Interviewer: A tyrosine sits on a strand of our target, a Bacillaceae PemK/MazF family toxin, with an arginine and a lysine nearby.

The target sequence is: MEKESQISNNDSQNEKELPFLPIGTIVNARLEFKHIETGESIQSRPRPVLVLRDYGDGAVKIATITSRIEKKHVQEYGHLLEKSEEYGLKKKSAVLCTRFNIGVLAKENLSEPYAHVPFTEMKKILEKAEALNKKEHGLQIRLVSELER

The starting antibody Fv is: VH: EVQLQESGPSLVKPSQTLSLTCSVTGDSVSSDDWSWIRKFPGNKLEYMGYIILNDFTSYHPSLKSRISITRDTSKNQYYLQLNSVTTEDTATYYCASDDGEVWGAGTTVTVSS VL: DIVLTQSPATLSVTPGDSVSLSCRASQSIYWVLHWYQQKSHESPRLLIKYLEMKVSGIPSRFSGSGSGTDFTLSINSVETEDFGMYFCQQTNIGPLTFGGGTKLEIK

Structure prediction before any mutation:
């Protein structure tokens, strides 16, 4: 399933600045996914996402957060948020750090922020994302073979 | 290993459009975020803009009316187009990964009659 | 736009000296500041990302510190290969901006 970011061009008529979202901010968002076989876009229920960058033009880069921490790929590719409850997350959760789980969304479609991950934990998240990006190039070679099956 | 290389004219006349190409090897142009940066005489750097996943773009406000950044996955390239250039657009132009870890060698463009 | 002010504009040192280069932001950029080196006729080279995270292959004598609006790049025991331009960059909020640079030159 391919994750598709929902970004629209900002209209010049709506020039008032949306609130700035610092890196580490947690908001809720609906994510759009494209069904591999049919091409149909599917919208998620609102779910937590971690802000990685506010581009300043209405677009926000995010990483997905999942509570399915028992899944093997979450354990391997996620950063566990040990303090999930302090971040307003109802269940212990992880940030998915692979490039596939990072997307860009329109800021106007995000909820009000409700938590902020501090630098010391953000550093670990960024380090994992970087390590997985380098490993992901090798994995992409192997995964392409598997997907072609 | 990701590598970037700029190509395009070294001389452009005022009022014309500057068009530059960045050729990407070692990664897919569709799988990452890519930027254009220029360095003016006097060693001042300007972040011109970028193209990110799903072909969204963002541009420096001073350039927004005359800049376009696009990409072509079939050629594994992304492009800069800067309209209505003046002598103040004389600079060395770099393509780079948006995280700043990979840069092209740069191409110097002079805008002169 | 966030203005990054680098000081001093030029720093003349002898190899072996330890130096600190300053970058000040016009408003808080949290910890989202990066440092680049650019030598003559070369492309910029990323040294430090996100305040203090050293890029692979960068010598241990380079380190970053600071927070909010005040940031420092430290070079312990400058080597002859370190002379050149140093730029800070913020990516906290668009438009993304660079500092005006500090030239590190041999005394």
């Amino acid at each position: 399933m391919e994750k598709e970011s929902q970004i629209s061009n900002n209209d010049s008529q709506n020039e008032k600045e949306l609130p700035f979202l610092p890196i580490g901010t947690i908001v809720n968002a609906r994510l759009e996914f494209k069904h591999i076989e049919t091409g149909e876009s599917i919208q998620s229920r609102p779910r937590p996402v971690l802000v990685l960058r506010d581009y300043g033009d209405g677009a926000v880069k995010i990483a997905t957060i999942t509570s399915r921490i028992e899944k093997k790929h979450v354990q391997e590719y996620g950063h566990l948020l040990e303090k999930s409850e302090e971040y307003g997350l109802k269940k212990k959760s992880a940030v998915l750090c692979t490039r596939f789980n990072i997307g860009v969304l329109a800021k106007e479609n995000l909820s009000e922020p409700y938590a902020h991950v501090p630098f010391t934990e953000m550093k670990k998240i960024l380090e994992k994302a970087e390590a997985l990006n380098k490993k992901e190039h090798g994995l992409q070679i192997r995964l392409v073979s598997e997907l072609e099956r | 290993e990701v590598q970037l290389q700029e190509s395009g004219p070294s001389l452009v006349k005022p009022s014309q459009t500057l068009s530059l190409t960045c050729s990407v090897t070692g990664d897919s142009v569709s799988s990452d975020d890519w930027s254009w940066i220029r360095k003016f005489p006097g060693n001042k750097l300007e972040y011109m803009g970028y193209i990110i996943l799903n072909d969204f773009t963002s541009y420096h406000p001073s350039l927004k009316s005359r800049i376009s950044i696009t990409r072509d996955t079939s050629k594994n390239q992304y492009y800069l187009q800067l309209n209505s250039v003046t002598t103040e657009d004389t600079a060395t132009y770099y393509c780079a990964s948006d995280d700043g870890e990979v840069w092209g060698a740069g191409t110097t463009v002079t805008v002169s009659s | 736009d966030i203005v990054l002010t680098q000081s001093p504009a030029t720093l003349s040192v002898t190899p072996g000296d330890s130096v600190s280069l300053s970058c000040r932001a016009s408003q808080s950029i949290y910890w989202v500041l990066h440092w680049y080196q650019q030598k003559s006729h070369e492309s910029p080279r990323l040294l430090i990302k996100y305040l203090e995270m050293k890029v692979s292959g960068i010598p241990s004598r380079f380190s970053g510190s600071g927070s909010g609006t005040d940031f420092t790049l430290s070079i312990n025991s400058v080597e002859t290969e370190d002379f050149g331009m140093y730029f800070c960059q913020q990516t906290n909020i668009g438009p993304l901006t660079f500092g005006g640079g500090t030239k590190l030159e041999i005394k």

How do they meet?

Designer: Every structure and binding change here is a computational prediction rather than an observation. Numbering is sequential along each chain; HC and LC mark the antibody's heavy and light chains, and unmarked residues are the target's. That tyrosine, Y55, lies against HC Y50 and HC I52, while R53 and K61 pair with HC D98 and HC D33. The light chain covers I23 and a helix carrying F119 and L126.

Interviewer: What comes of HC I52L with LC W31G, LC L51P and LC N92P?

Designer: That mutant ranks far worse than the start, with no reliable bound structure. Removing the tryptophan from I23, F119, M122 and L126 could hurt, as could loop prolines, but no swap is isolated.

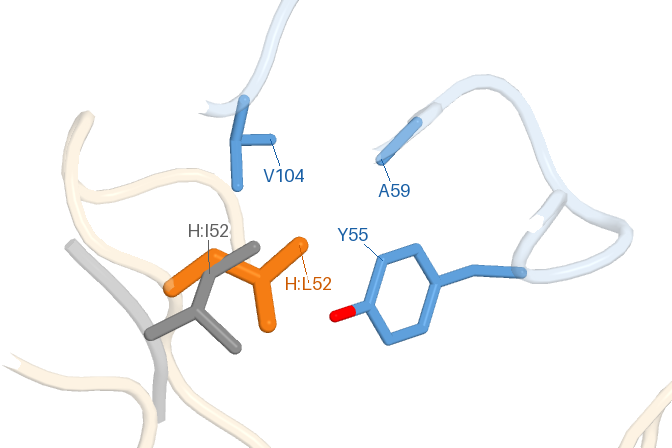
HC I52L, old side chain gray and new orange, with target Y55, A59 and V104 in blue. These views use one predicted model apiece and draw its polar contacts as dashes; the text follows the consensus of the predictions, so the two can differ.

Interviewer: And HC S31G, HC Y50W, LC G94K and LC L96R?

Designer: It scores level with the start. The heavy-chain positions keep their contacts. LC K94 forms a salt bridge with D57, but LC R96 brings positive charge near R53, so the effects may cancel.

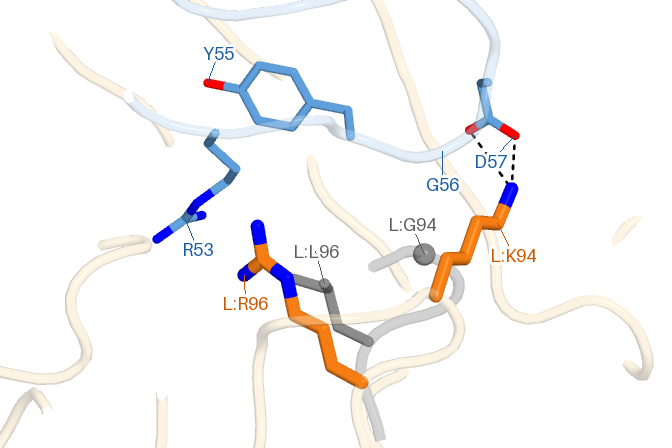
LC G94K and LC L96R with target R53, Y55, G56 and D57.

Interviewer: What about LC W31Y alone?

Designer: It is predicted to improve binding and becomes the current lead. This CDR-L1 tyrosine keeps I23 and F119 but gives up M122 and L126. Elsewhere, HC D33 gains a hydrogen bond to Y55, and HC L53 meets V104. Perhaps the smaller ring lets the heavy chain settle better.

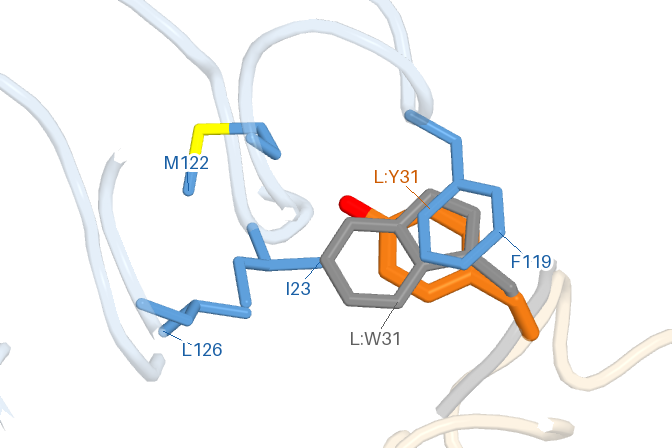
LC W31Y with target I23, F119, M122 and L126.

Interviewer: How does HC S31N fare on that lead?

Designer: The ranking hardly moves. Serine's hydrogen bond to R99 gives way to asparagine resting against it, apparently an even trade.

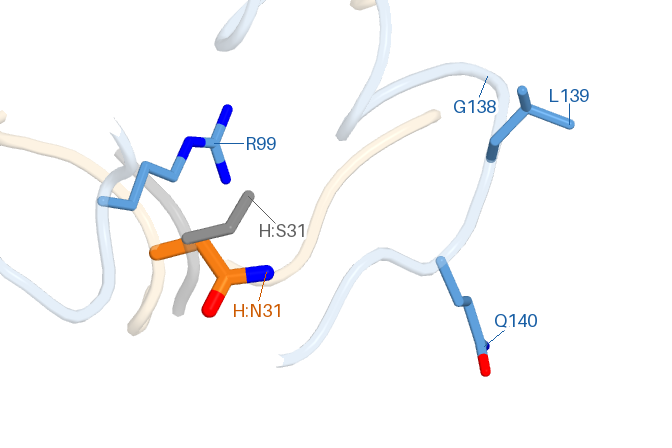
HC S31N with target R99, G138, L139 and Q140.

Interviewer: Take HC S28K, HC Y50K, HC E101G and LC I93F.

Designer: Predicted binding is essentially unchanged. Removing HC E101 relieves a like-charge encounter with E130, and HC D32 pairs with R99. However, HC K50 loses a hydrogen bond to the Y55 backbone and approaches the positive R53, possibly offsetting those gains.

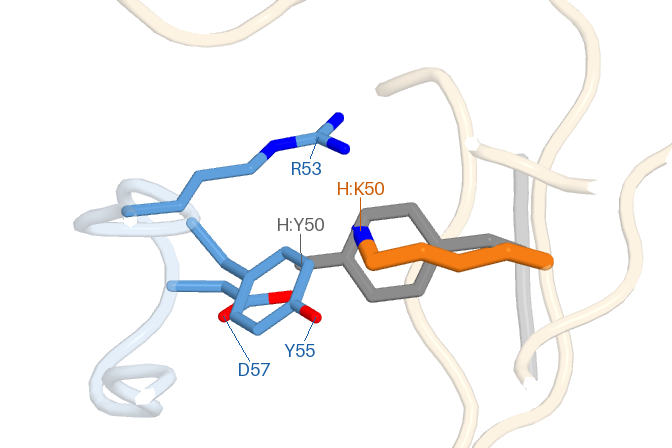
HC Y50K with target R53, Y55 and D57.

Interviewer: What of HC S31T, HC T57Y, LC Y50L and LC E52Y?

Designer: This mutant scores below the current lead. In CDR-L2, leucine loses I23, and tyrosine replaces the K123 salt bridge with packing and a backbone hydrogen bond. HC T31 only grazes R99. Any of these could contribute.

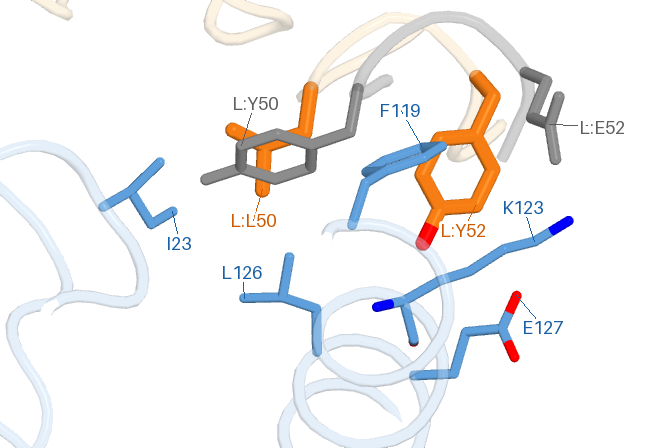
LC E52Y and LC Y50L with target I23, F119, K123, L126 and E127.

Interviewer: And HC I52L by itself?

Designer: It ranks alongside the current lead and is not kept. Leucine covers Y55 and V104 as isoleucine does, suggesting that the earlier collapse comes from the accompanying light-chain swaps.

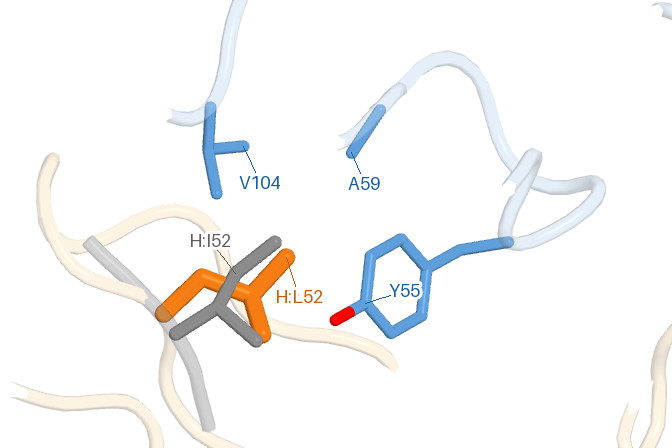
HC I52L with target Y55, A59 and V104.

Interviewer: What does LC V32Y do?

Designer: The modelled interaction gets much weaker. Valine only brushes I23, and with tyrosine the antibody cannot be placed reliably. There may be no room for a ring.

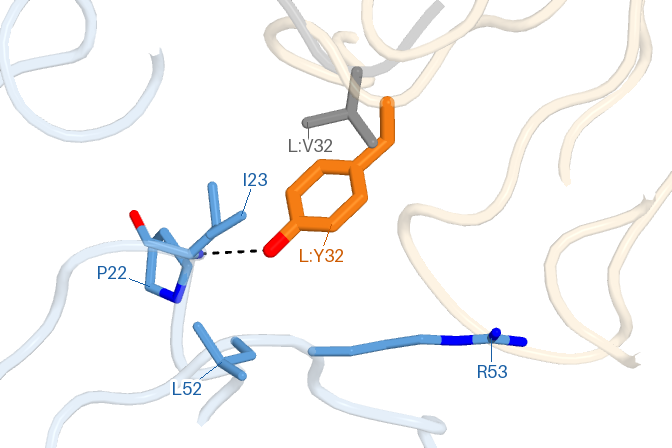
LC V32Y with target P22, I23, L52 and R53.

Interviewer: And HC D33Y?

Designer: It is predicted to impair binding. This CDR-H1 aspartate bonds with Y55 and pairs with K61; tyrosine instead leans on K61 and V104. The antibody shifts and HC L53 leaves V104, so bulk seems a poor substitute for polar contacts here.

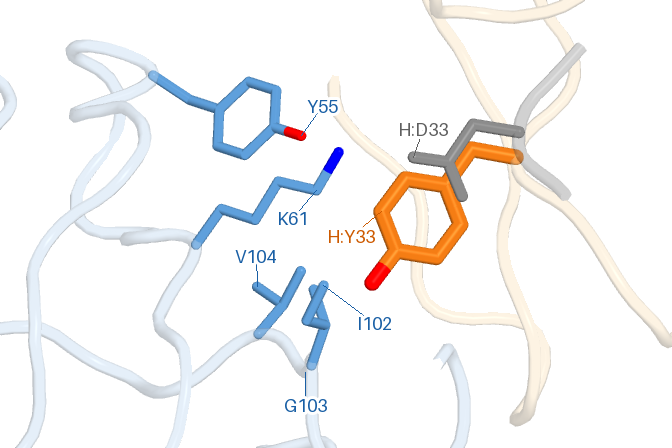
HC D33Y with target Y55, K61 and V104.

Interviewer: How about HC G26N, HC L53S, LC V32L and LC L51I?

Designer: That scores far below the current lead. LC L32 reaches I23, but HC N26 loses the backbone hydrogen bond to H137, HC S53 leaves V104, and LC I51 leaves F119. The losses plausibly add up.

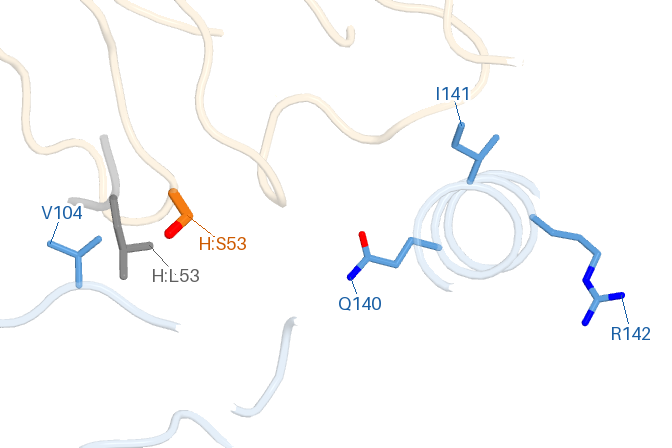
HC L53S with target V104, Q140, I141 and R142.

Interviewer: And HC Y50F, HC L53K, LC Y30G and LC V32I?

Designer: The mutant ranks worse. Phenylalanine stays against Y55 but lacks the hydroxyl to bond with its backbone. Lysine gives up V104 and glycine gives up P22, while isoleucine's new contact with I23 apparently cannot compensate.

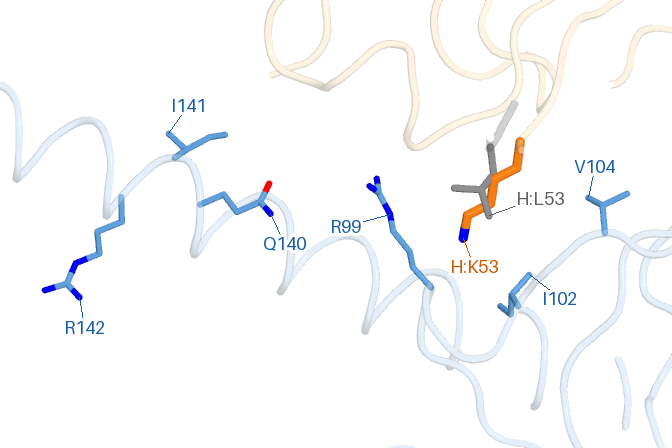
HC L53K with target R99, I102 and V104.

Interviewer: What about HC I52L, HC L53T, HC N54G and HC D98E?

Designer: The modelled interaction gets stronger, making this the current lead. In CDR-H3, the longer HC E98 keeps the R53 salt bridge while reaching K61 and hydrogen-bonding to Y55, a bond HC D33 loses. In CDR-H2, HC T53 mostly withdraws from V104, but HC F56 gains L105 and A106. Glutamate's reach is an attractive explanation, though the CDR-H2 swaps may also contribute.

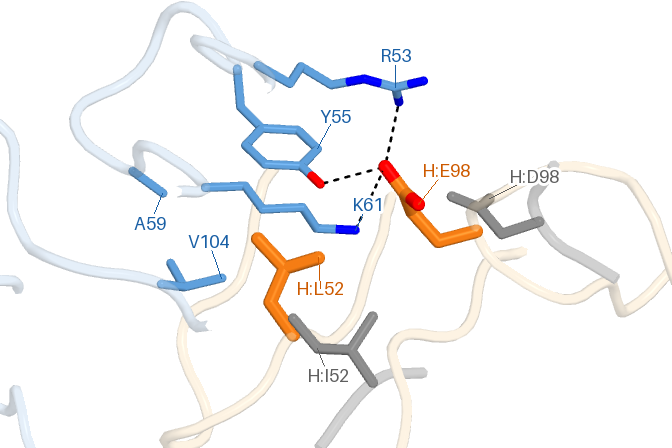
HC I52L and HC D98E with target R53, Y55, K61 and V104.

Interviewer: How does HC D33N fare?

Designer: It scores above the current lead and replaces it. Asparagine trades the K61 salt bridge for a hydrogen bond to Y55. With HC E98 already pairing with K61, a neutral amide may suit this spot better than another acid.

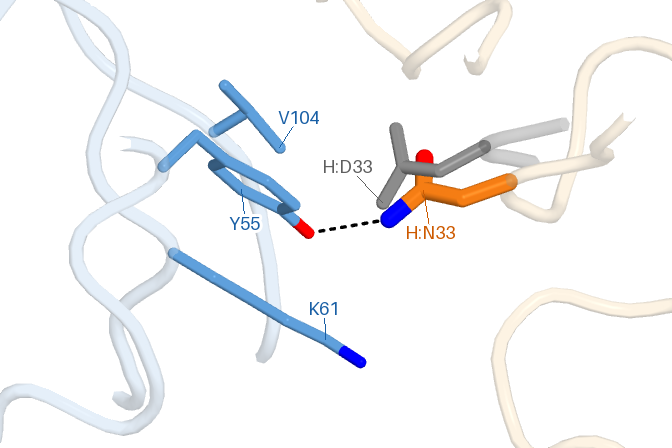
HC D33N with target Y55, K61 and V104.

Interviewer: And HC N33D, HC L52M, HC T57V and LC L51S?

Designer: Together they are predicted to impair binding. Aspartate exchanges Y55 for K61 again, reversing a favorable swap, and serine loses F119. Methionine retains Y55 and V104, while valine, like threonine, scarcely meets D57.

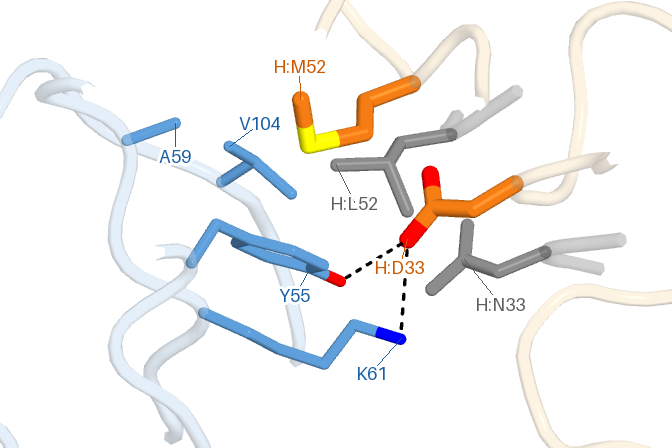
HC L52M and HC N33D with target Y55, A59, K61 and V104.

Interviewer: Which design ranks best overall?

Designer: The one carrying LC W31Y, HC D33N, HC I52L, HC L53T, HC N54G and HC D98E. It ranks far better than the start, with a confidently predicted interface.

Its sequence is: VH: EVQLQESGPSLVKPSQTLSLTCSVTGDSVSSDNWSWIRKFPGNKLEYMGYILTGDFTSYHPSLKSRISITRDTSKNQYYLQLNSVTTEDTATYYCASEDGEVWGAGTTVTVSS VL: DIVLTQSPATLSVTPGDSVSLSCRASQSIYYVLHWYQQKSHESPRLLIKYLEMKVSGIPSRFSGSGSGTDFTLSINSVETEDFGMYFCQQTNIGPLTFGGGTKLEIK

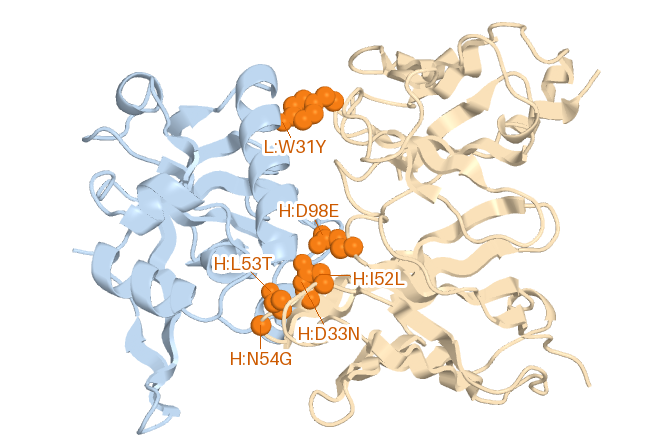
The final complex, target pale blue and binder pale orange, with side chains changed from the start as orange spheres.

Interviewer: So what does this target want from a binder?

Designer: The predictions favor surrounding Y55 with both polar and hydrophobic partners: a long acid at HC 98 spanning R53 and K61, a neutral amide at HC 33 alongside it, and leucine or isoleucine at HC 52. Tyrosine suits HC 50, though alternatives appear tolerable, and HC F56 covers the strand from V104 to A106. Acids at HC 27 and HC 32 meet R99.

On the light chain, they favor tyrosine over tryptophan at LC 31, against I23 and F119. Combined swaps suggest, less firmly, keeping LC L51 on F119 and LC E52 paired with K123. They argue against bulky rings at HC 33 or LC 32, and against shedding hydrophobic contacts on both chains at once.